The target is a DUF1858 domain-containing protein from Lactobacillaceae.

Target sequence: MSQKVIDFEVPIHQLAQEYPDFVDIMYSIGFTKIKVPGMLNTVGKIINLKKGSKAMGIPQDKIAQAFEERGYELKNYDQ

Starting binder sequence: NDEEEDFEDLGENSEEIREMLRLAKEMAKELREQGISSEDLAKHLGTFVIVLAKDKDLSKKQVRKIRNRVVKLLKTERQRRLLRREINDYINQ

In silico complex, binder last:
Amino acid sequence: MSQKVIDFEVPIHQLAQEYPDFVDIMYSIGFTKIKVPGMLNTVGKIINLKKGSKAMGIPQDKIAQAFEERGYELKNYDQ
Amino acid sequence: NDEEEDFEDLGENSEEIREMLRLAKEMAKELREQGISSEDLAKHLGTFVIVLAKDKDLSKKQVRKIRNRVVKLLKTERQRRLLRREINDYINQ
């Protein structure tokens, strides 16, 4: 059985590649810049969810809740 | 002159700012290869600058320097005006 894990300290690009629903989940909670063309392939390779949370003003708790509601486990989130 | 900053130290974030400029060139190349309109390219580069400026806690002075460098990646004055407007709106909030 495969485990769905969101690691807050890996590049966002990696998470988007691993999980088909990642981008849509982030978009739904207000992380709308993730769909800007070129963003994922440039910025997404050098920022993680902690940095993205800060840059977009979306609390890490909101990100965590959105993924937990969809069955993901979290890593490196514990603040 | 044209605000040339190649020699000048950009403060404590100078290496990170140089990385941002390299990524801006890469993004512009990718968007042109994808056939993104020249107007949308300017908008997306503006968004790129704003997102990274927030991520790296750049000062308004640093953001103006990056704006001036990134605007040179655009080929038309209309594109440059659009990019400046978007970044200036961020700076003046």

Every structure and effect described here comes from computational prediction, not from measurement.

The first step changes the binder's glutamate 26 to glutamine, leucine 31 to arginine, and aspartates 55 and 57 to asparagine. Glu26, Leu31 and Asp55 rest on target Thr42, Pro37 and Lys51, respectively, and Asp57 forms a salt bridge with target Lys54. The variant is predicted to bind worse, and it has no reliable bound structure. Losing the salt bridge or putting a charge against the proline could be responsible. The starting design remains the parent, the best design so far, on which each step builds.

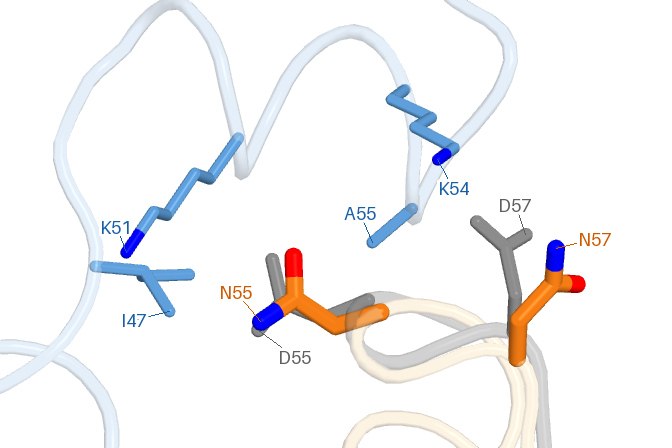
Aspartates 55 and 57 to asparagine near target Ile47, Lys51, Lys54 and Ala55, with old side chains gray, new ones orange and target residues blue. Each close-up shows one of several predicted models, with close polar atoms joined by dashes; the discussion ignores those that don't recur across predictions.

The next step changes valine 51 to isoleucine in the binder's second helix, where the valine packs against target Met39 and Met56. Predicted binding is about the same. Isoleucine keeps both contacts and reaches target Lys33, so there seems to be room for an extra carbon but little reward for it. The parent is kept.

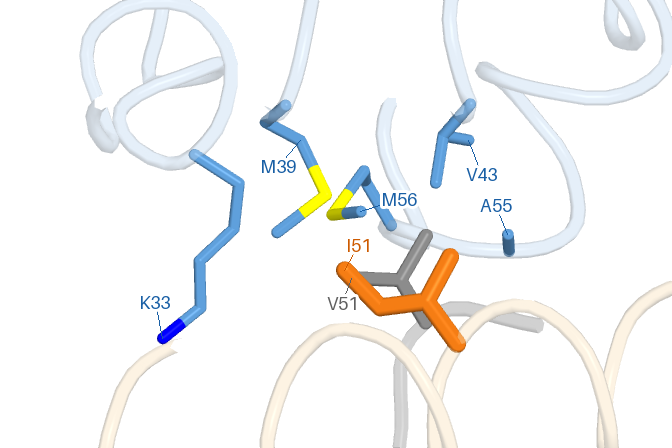
Valine 51 to isoleucine, with target Lys33, Met39 and Met56.

Methionine 27, in the binder's first helix, lies against target Gly38. Changing methionine 27 to histidine gives a design predicted to bind worse, with no dependable placement on the target. Glycine leaves the backbone exposed to close packing, and a polar ring may cover it less well than methionine does. The substitution is dropped.

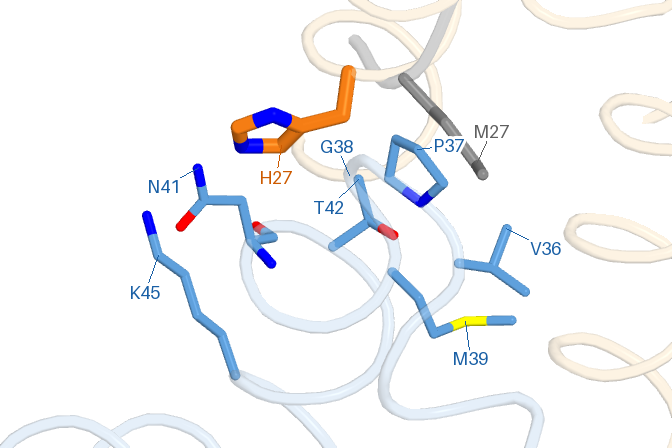
Methionine 27 to histidine, with target Pro37, Gly38, Met39 and Thr42.

Another step along the first helix changes glutamate 19 to leucine, leucine 23 to phenylalanine, glutamate 26 to asparagine and glutamate 30 to tyrosine. Glu19 grazes target Ile46, Leu23 packs on it, and Glu26 and Glu30 meet target Thr42 and Asn41. This combination is predicted to bind worse and is set aside. Its position is uncertain, so crowding by the new rings is only one possible explanation.

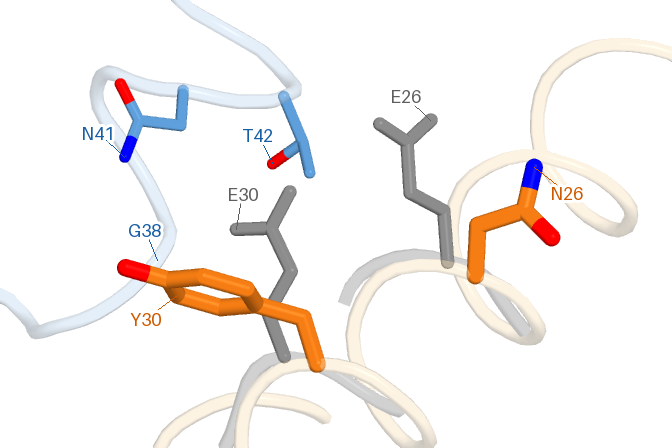
Glutamate 30 to tyrosine and glutamate 26 to asparagine, overlaid on the parent's pose near target Gly38, Asn41 and Thr42.

In the loop after that helix, isoleucine 36 to tryptophan replaces a residue that only brushes target Pro37. The prediction is for worse binding, and no clear complex emerges. So light a contact hardly explains the loss, although the bulky indole might disturb the loop. Ile36 stays.

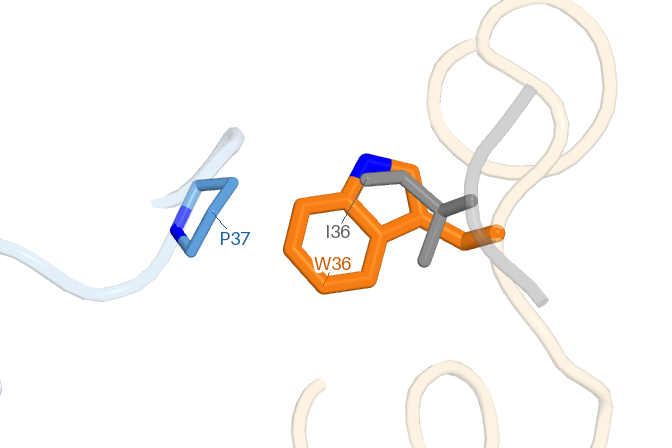
Isoleucine 36 to tryptophan, beside target Pro37.

Glutamate 19 to aspartate is then paired with phenylalanine 48 to aspartate. The glutamate lies at the fringe of target Ile46, while the phenylalanine packs against target Met39 and Val43. The pair is predicted to bind worse and is discarded. No trustworthy structure results, but burying a carboxylate against nonpolar side chains is usually costly, which makes position 48 the likelier cause.

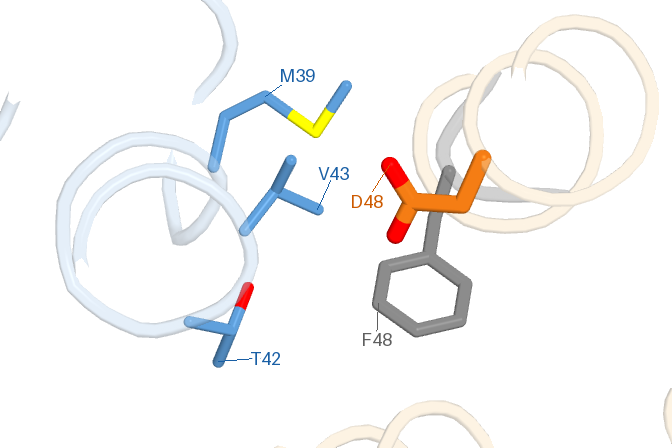
Phenylalanine 48 to aspartate, overlaid on the parent's pose with target Met39, Thr42 and Val43.

Methionine 27 to isoleucine revisits the binder's contact with target Gly38. This variant is predicted to bind worse, and its docking is unresolved. Hydrophobicity alone is evidently not enough: isoleucine branches close to the backbone and may lack the reach or shape needed here. Methionine is retained.

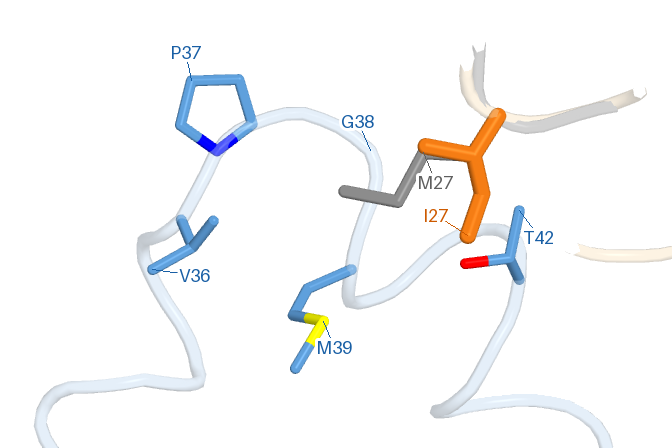
Methionine 27 to isoleucine, overlaid on the parent's pose with target Gly38, Met39 and Thr42.

The following step combines methionine 27 to tyrosine, histidine 44 to tryptophan, phenylalanine 48 to histidine and aspartate 57 to valine. The original residues touch, in turn, target Gly38, Val36 and Pro37, Met39 and Val43, and Lys54. Worse binding is predicted, with no settled arrangement of the chains. The set removes a salt bridge and makes a nonpolar contact more polar, either of which could matter. None of it is kept.

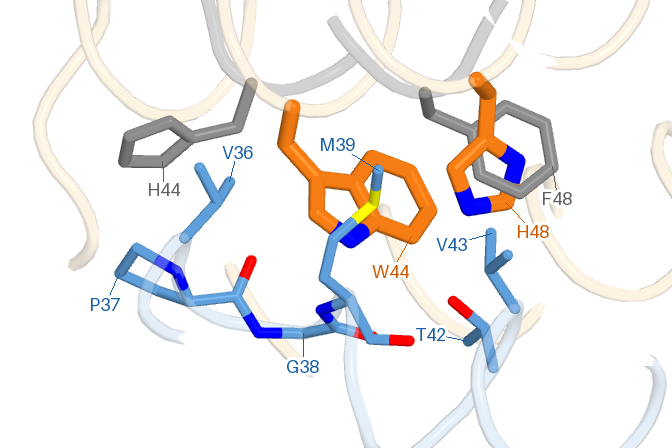
Histidine 44 to tryptophan and phenylalanine 48 to histidine, overlaid on the parent's pose with target Val36, Pro37, Met39 and Val43.

Leucine 23 to alanine and glutamate 26 to arginine alter the binder's contacts with target Ile46 and Thr42. Together they are predicted to bind worse, leaving the parent unchanged. The bound geometry is unclear, but alanine probably covers less of Ile46, and arginine brings positive charge toward a lysine-rich target surface.

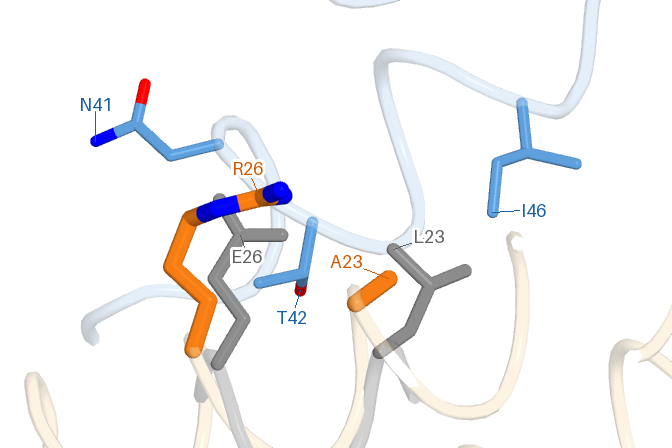
Leucine 23 to alanine and glutamate 26 to arginine, with target Asn41, Thr42 and Ile46.

Lysine 29 to arginine changes a first-helix residue that has no persistent contact with the target. The variant is predicted to bind better and becomes the parent. Arginine makes no lasting contact either, so the interface does not explain the gain. An effect on the binder's own helix is possible.

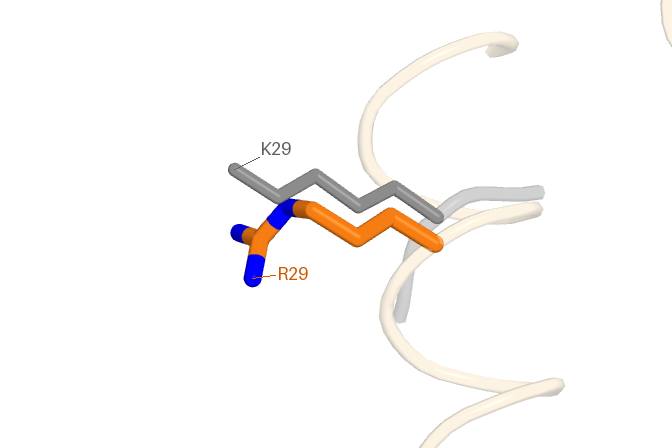
Lysine 29 to arginine, with no target residue near enough to be drawn.

On this parent, a step changes methionine 27 to alanine, phenylalanine 48 to lysine, leucine 52 to alanine and lysine 54 to proline. Binder Met27 now touches target Gly38 and Met39, Phe48 and Leu52 share target Val43, Leu52 also reaches Ile46, and the binder's Lys54 meets target Ala55. The design is predicted to bind far worse and is rejected. It finds no credible pose, plausibly because much nonpolar packing is removed and proline disrupts the second helix.

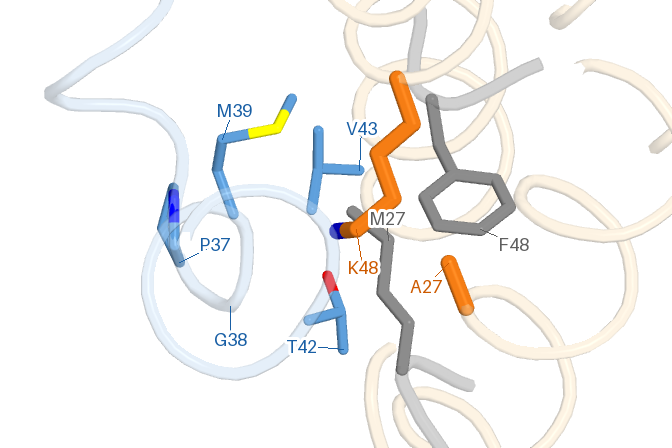
Phenylalanine 48 to lysine and methionine 27 to alanine, with target Gly38, Met39 and Val43.

Next come leucine 31 to tyrosine, valine 51 to tryptophan, lysine 54 to aspartate and aspartate 55 to tyrosine. These binder positions rest, in order, on target Pro37, Met39 and Met56, Ala55, and Ile47 and Lys51. Predicted binding is far worse, and the parent stands. The large rings may overfill sites that held smaller residues, though without a reliable structure no single substitution can be blamed.

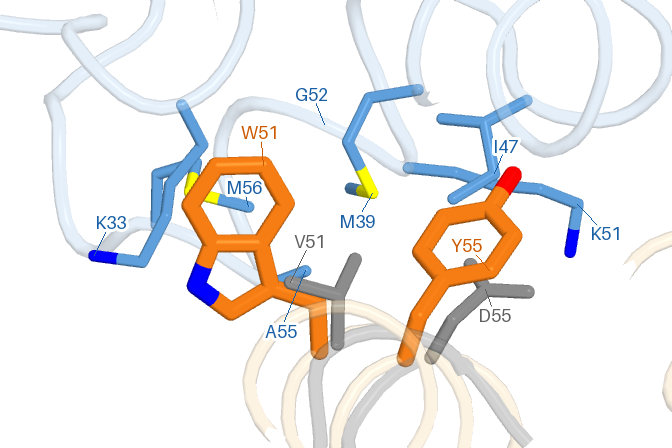
Valine 51 to tryptophan and aspartate 55 to tyrosine, overlaid on the parent's pose with target Met39, Ile47, Lys51 and Met56.

Isoleucine 36 to phenylalanine is tried with lysine 56 to alanine. In this parent, Ile36 packs on target Pro37 and Lys56 just skims target Ile46. The variant is predicted to bind far worse, has no well-defined pose and is not kept. The result echoes the earlier tryptophan, suggesting that position 36 may not accept an aromatic ring, but losing the lysine could also contribute.

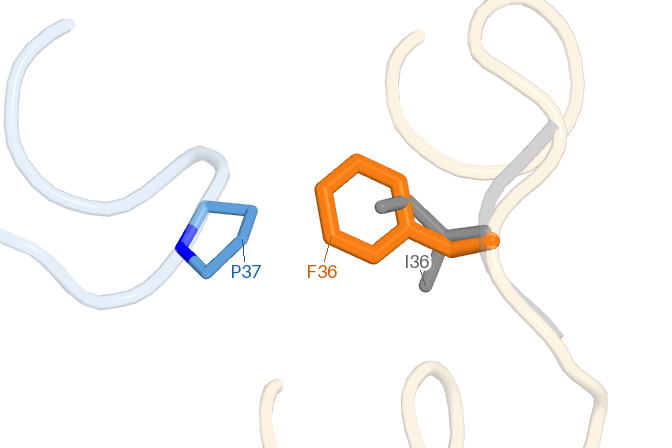
Isoleucine 36 to phenylalanine, overlaid on the parent's pose beside target Pro37.

Leucine 10 to valine changes a loop residue with no steady target contact, while aspartate 55 to glycine removes a side chain resting on target Ile47 and Lys51. This design is predicted to bind far better, and both substitutions pass into the parent. Gly55 only lightly touches target Ile47, Lys51, Lys54 and Ala55, but its neighbors gain contacts: binder Lys56 packs on target Ile46 and Ile47, and Asp57 packs against target Lys54. Glycine may let the end of the second helix settle closer, although its effect is not separated from that of Val10.

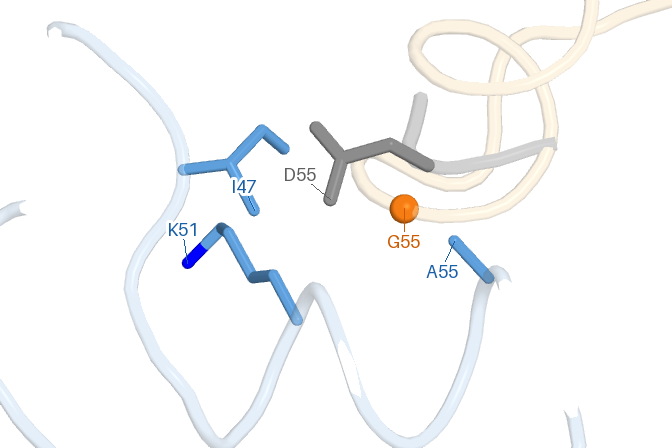
Aspartate 55 to glycine, with target Ile47, Lys51 and Ala55.

The next step changes threonine 47 to aspartate, valine 51 to isoleucine, lysine 54 to arginine and lysine 65 to leucine. Thr47 touches target Lys33 and Met39, Val51 lies on the target's Met39 and Met56, and binder Lys54 meets target Ala55. Lys65, in the third helix, has no regular contact. The combination is predicted to bind better and is carried forward whole.

Asp47 forms a salt bridge with target Lys33, which Ile51 also reaches, while Arg54 stays on Ala55 and Leu65 remains out of contact. Elsewhere, binder Glu30 and Gln34 gain packing on target Gly38 and Pro37, and binder Lys43 comes close to the like charge of Lys33. Binder His44, Phe48 and Asp57 lose packing on target Pro37, Thr42 and Lys54, respectively, though the Asp57 salt bridge survives. The new charge pair is a plausible source of the gain, since Ile51 alone made little difference earlier, but no variant isolates it.

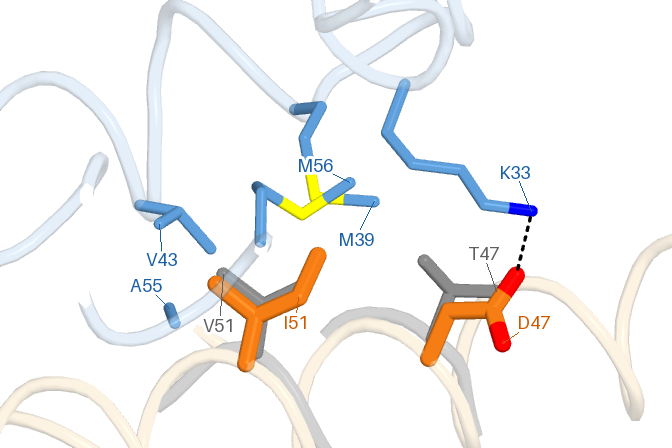
Valine 51 to isoleucine and threonine 47 to aspartate, with target Lys33, Met39 and Met56.

Leucine 31 to phenylalanine, aspartate 47 to glycine, isoleucine 51 to glutamine and aspartate 57 to serine follow together. Leu31 covers target Pro37, Ile51 packs on target Lys33, Met39 and Met56, and the aspartates pair with target Lys33 and Lys54. The result is predicted to bind far worse and is abandoned. No convincing complex forms, perhaps because the salt bridges vanish just as a polar amide is placed against the methionines.

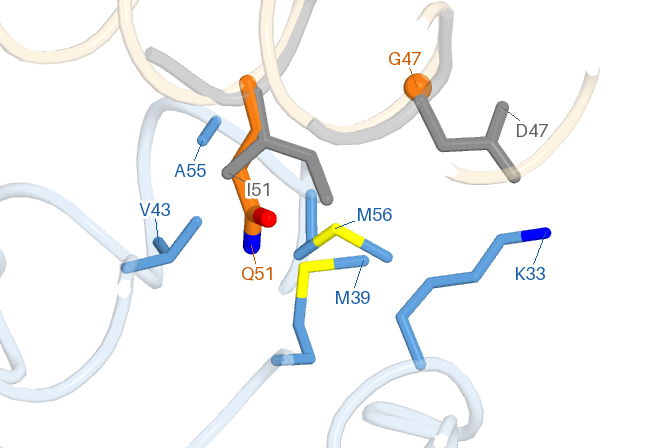
Isoleucine 51 to glutamine and aspartate 47 to glycine, overlaid on the parent's pose with target Lys33, Met39 and Met56.

Methionine 27 to phenylalanine replaces the binder side chain lying over target Gly38 and Met39. Predicted binding is essentially unchanged, so the parent keeps methionine. The ring holds both contacts and adds target Val36 and Thr42, yet the wider footprint brings no benefit. The site may need a nonpolar side chain with more reach than isoleucine, although histidine and isoleucine were tested on an earlier parent.

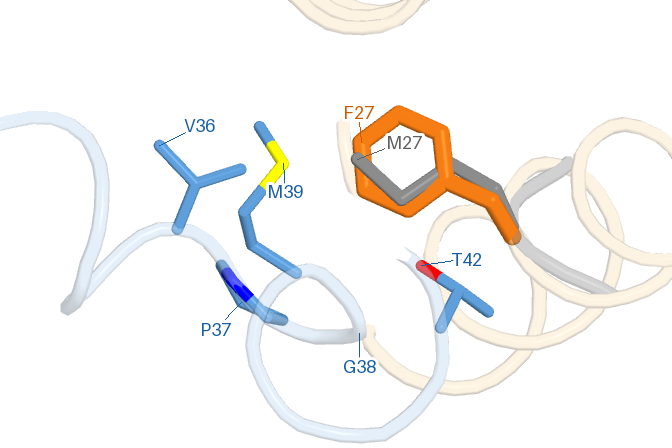
Methionine 27 to phenylalanine, with target Val36, Gly38, Met39 and Thr42.

Leucine 31 to glutamate is combined with lysine 56 to alanine. Leu31 packs on target Pro37, while Lys56 now hydrogen-bonds to the backbone of target Ile46 and lies along target Ile46, Ile47 and Lys51. The pair is predicted to bind far worse and is not adopted. Glu31 scarcely reaches the proline, and Ala56 has no stable contact. Binder His44 regains target Pro37, but Glu30 and Gln34 lose their packing and Lys43 is no longer close to target Lys33. Contacts weaken at opposite ends of the interface, and either loss could account for the decline.

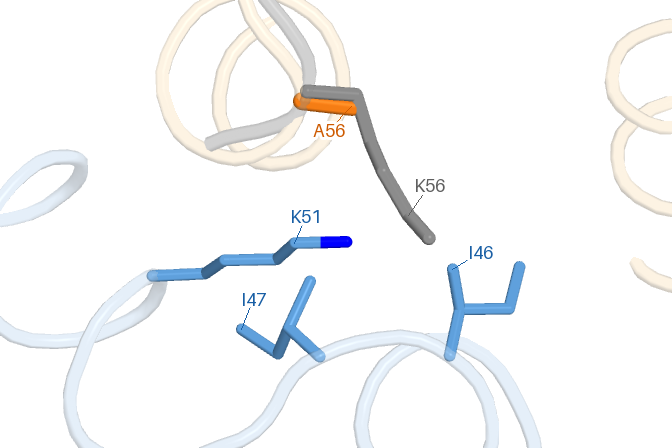
Lysine 56 to alanine, with target Ile46, Ile47 and Lys51.

Methionine 27 to phenylalanine returns alongside histidine 44 to asparagine, altering the contacts with target Gly38 and Met39 and with target Val36. The variant is predicted to bind about as well as the parent, which is retained. Phe27 again spreads onto target Val36 and Thr42, while Asn44 only grazes Val36. Since phenylalanine alone was also neutral, the histidine's packing appears dispensable in this setting.

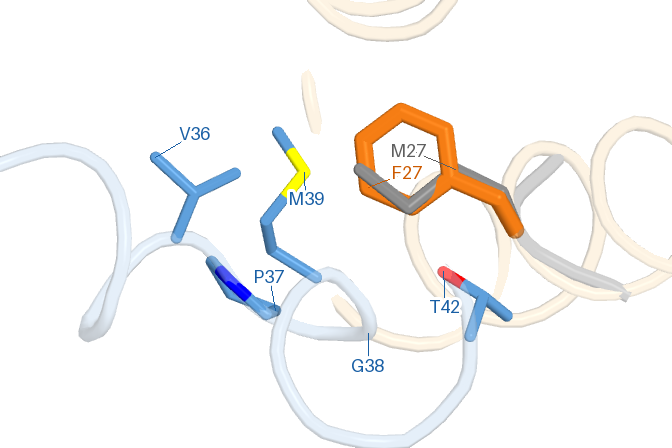
Methionine 27 to phenylalanine in the variant that also carries Asn44, with target Val36, Gly38, Met39 and Thr42.

The best design overall carries Val10, Arg29, Asp47, Ile51, Arg54, Gly55 and Leu65. It is predicted to bind far better than the starting design, and its interface is modelled with confidence.

Final binder sequence: NDEEEDFEDVGENSEEIREMLRLAKEMARELREQGISSEDLAKHLGDFVIILARGKDLSKKQVRLIRNRVVKLLKTERQRRLLRREINDYINQ

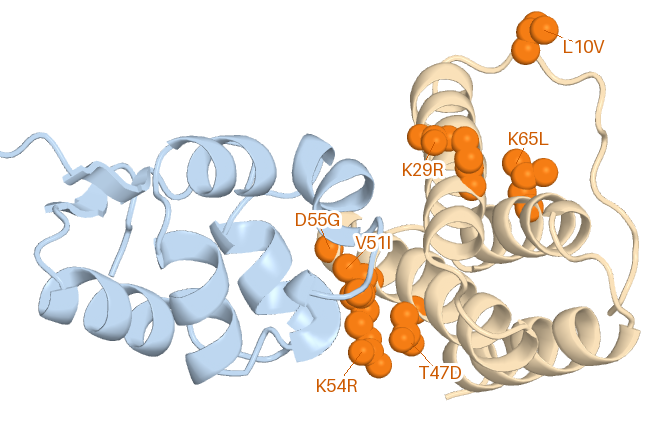
The whole final complex, with the target pale blue, the binder pale orange and side chains that differ from the start as orange spheres.

Against this target, the predictions favor nonpolar packing flanked by complementary charges. Binder Leu23, Phe48 and Leu52 cover target Thr42, Val43, Ile46 and Ile47, and valine or isoleucine at 51 meets target Met39 and Met56. Methionine or phenylalanine at 27 lies over target Gly38, while the aliphatic Leu31 and Ile36 rest on target Pro37. Around this patch, the favored design has aspartates at 47 and 57 for target Lys33 and Lys54, and a glycine at 55 next to a lysine at 56 that reaches the backbone of target Ile46. Position 44 appears more tolerant.

The predictions disfavor histidine or isoleucine at 27 and tryptophan at 36. Less certainly, because the evidence comes from combined substitutions, they also argue against charged or polar residues in the nonpolar patch, large rings at 31, 51 and 55, shortening Lys56, and removing the aspartates that pair with the target's lysines.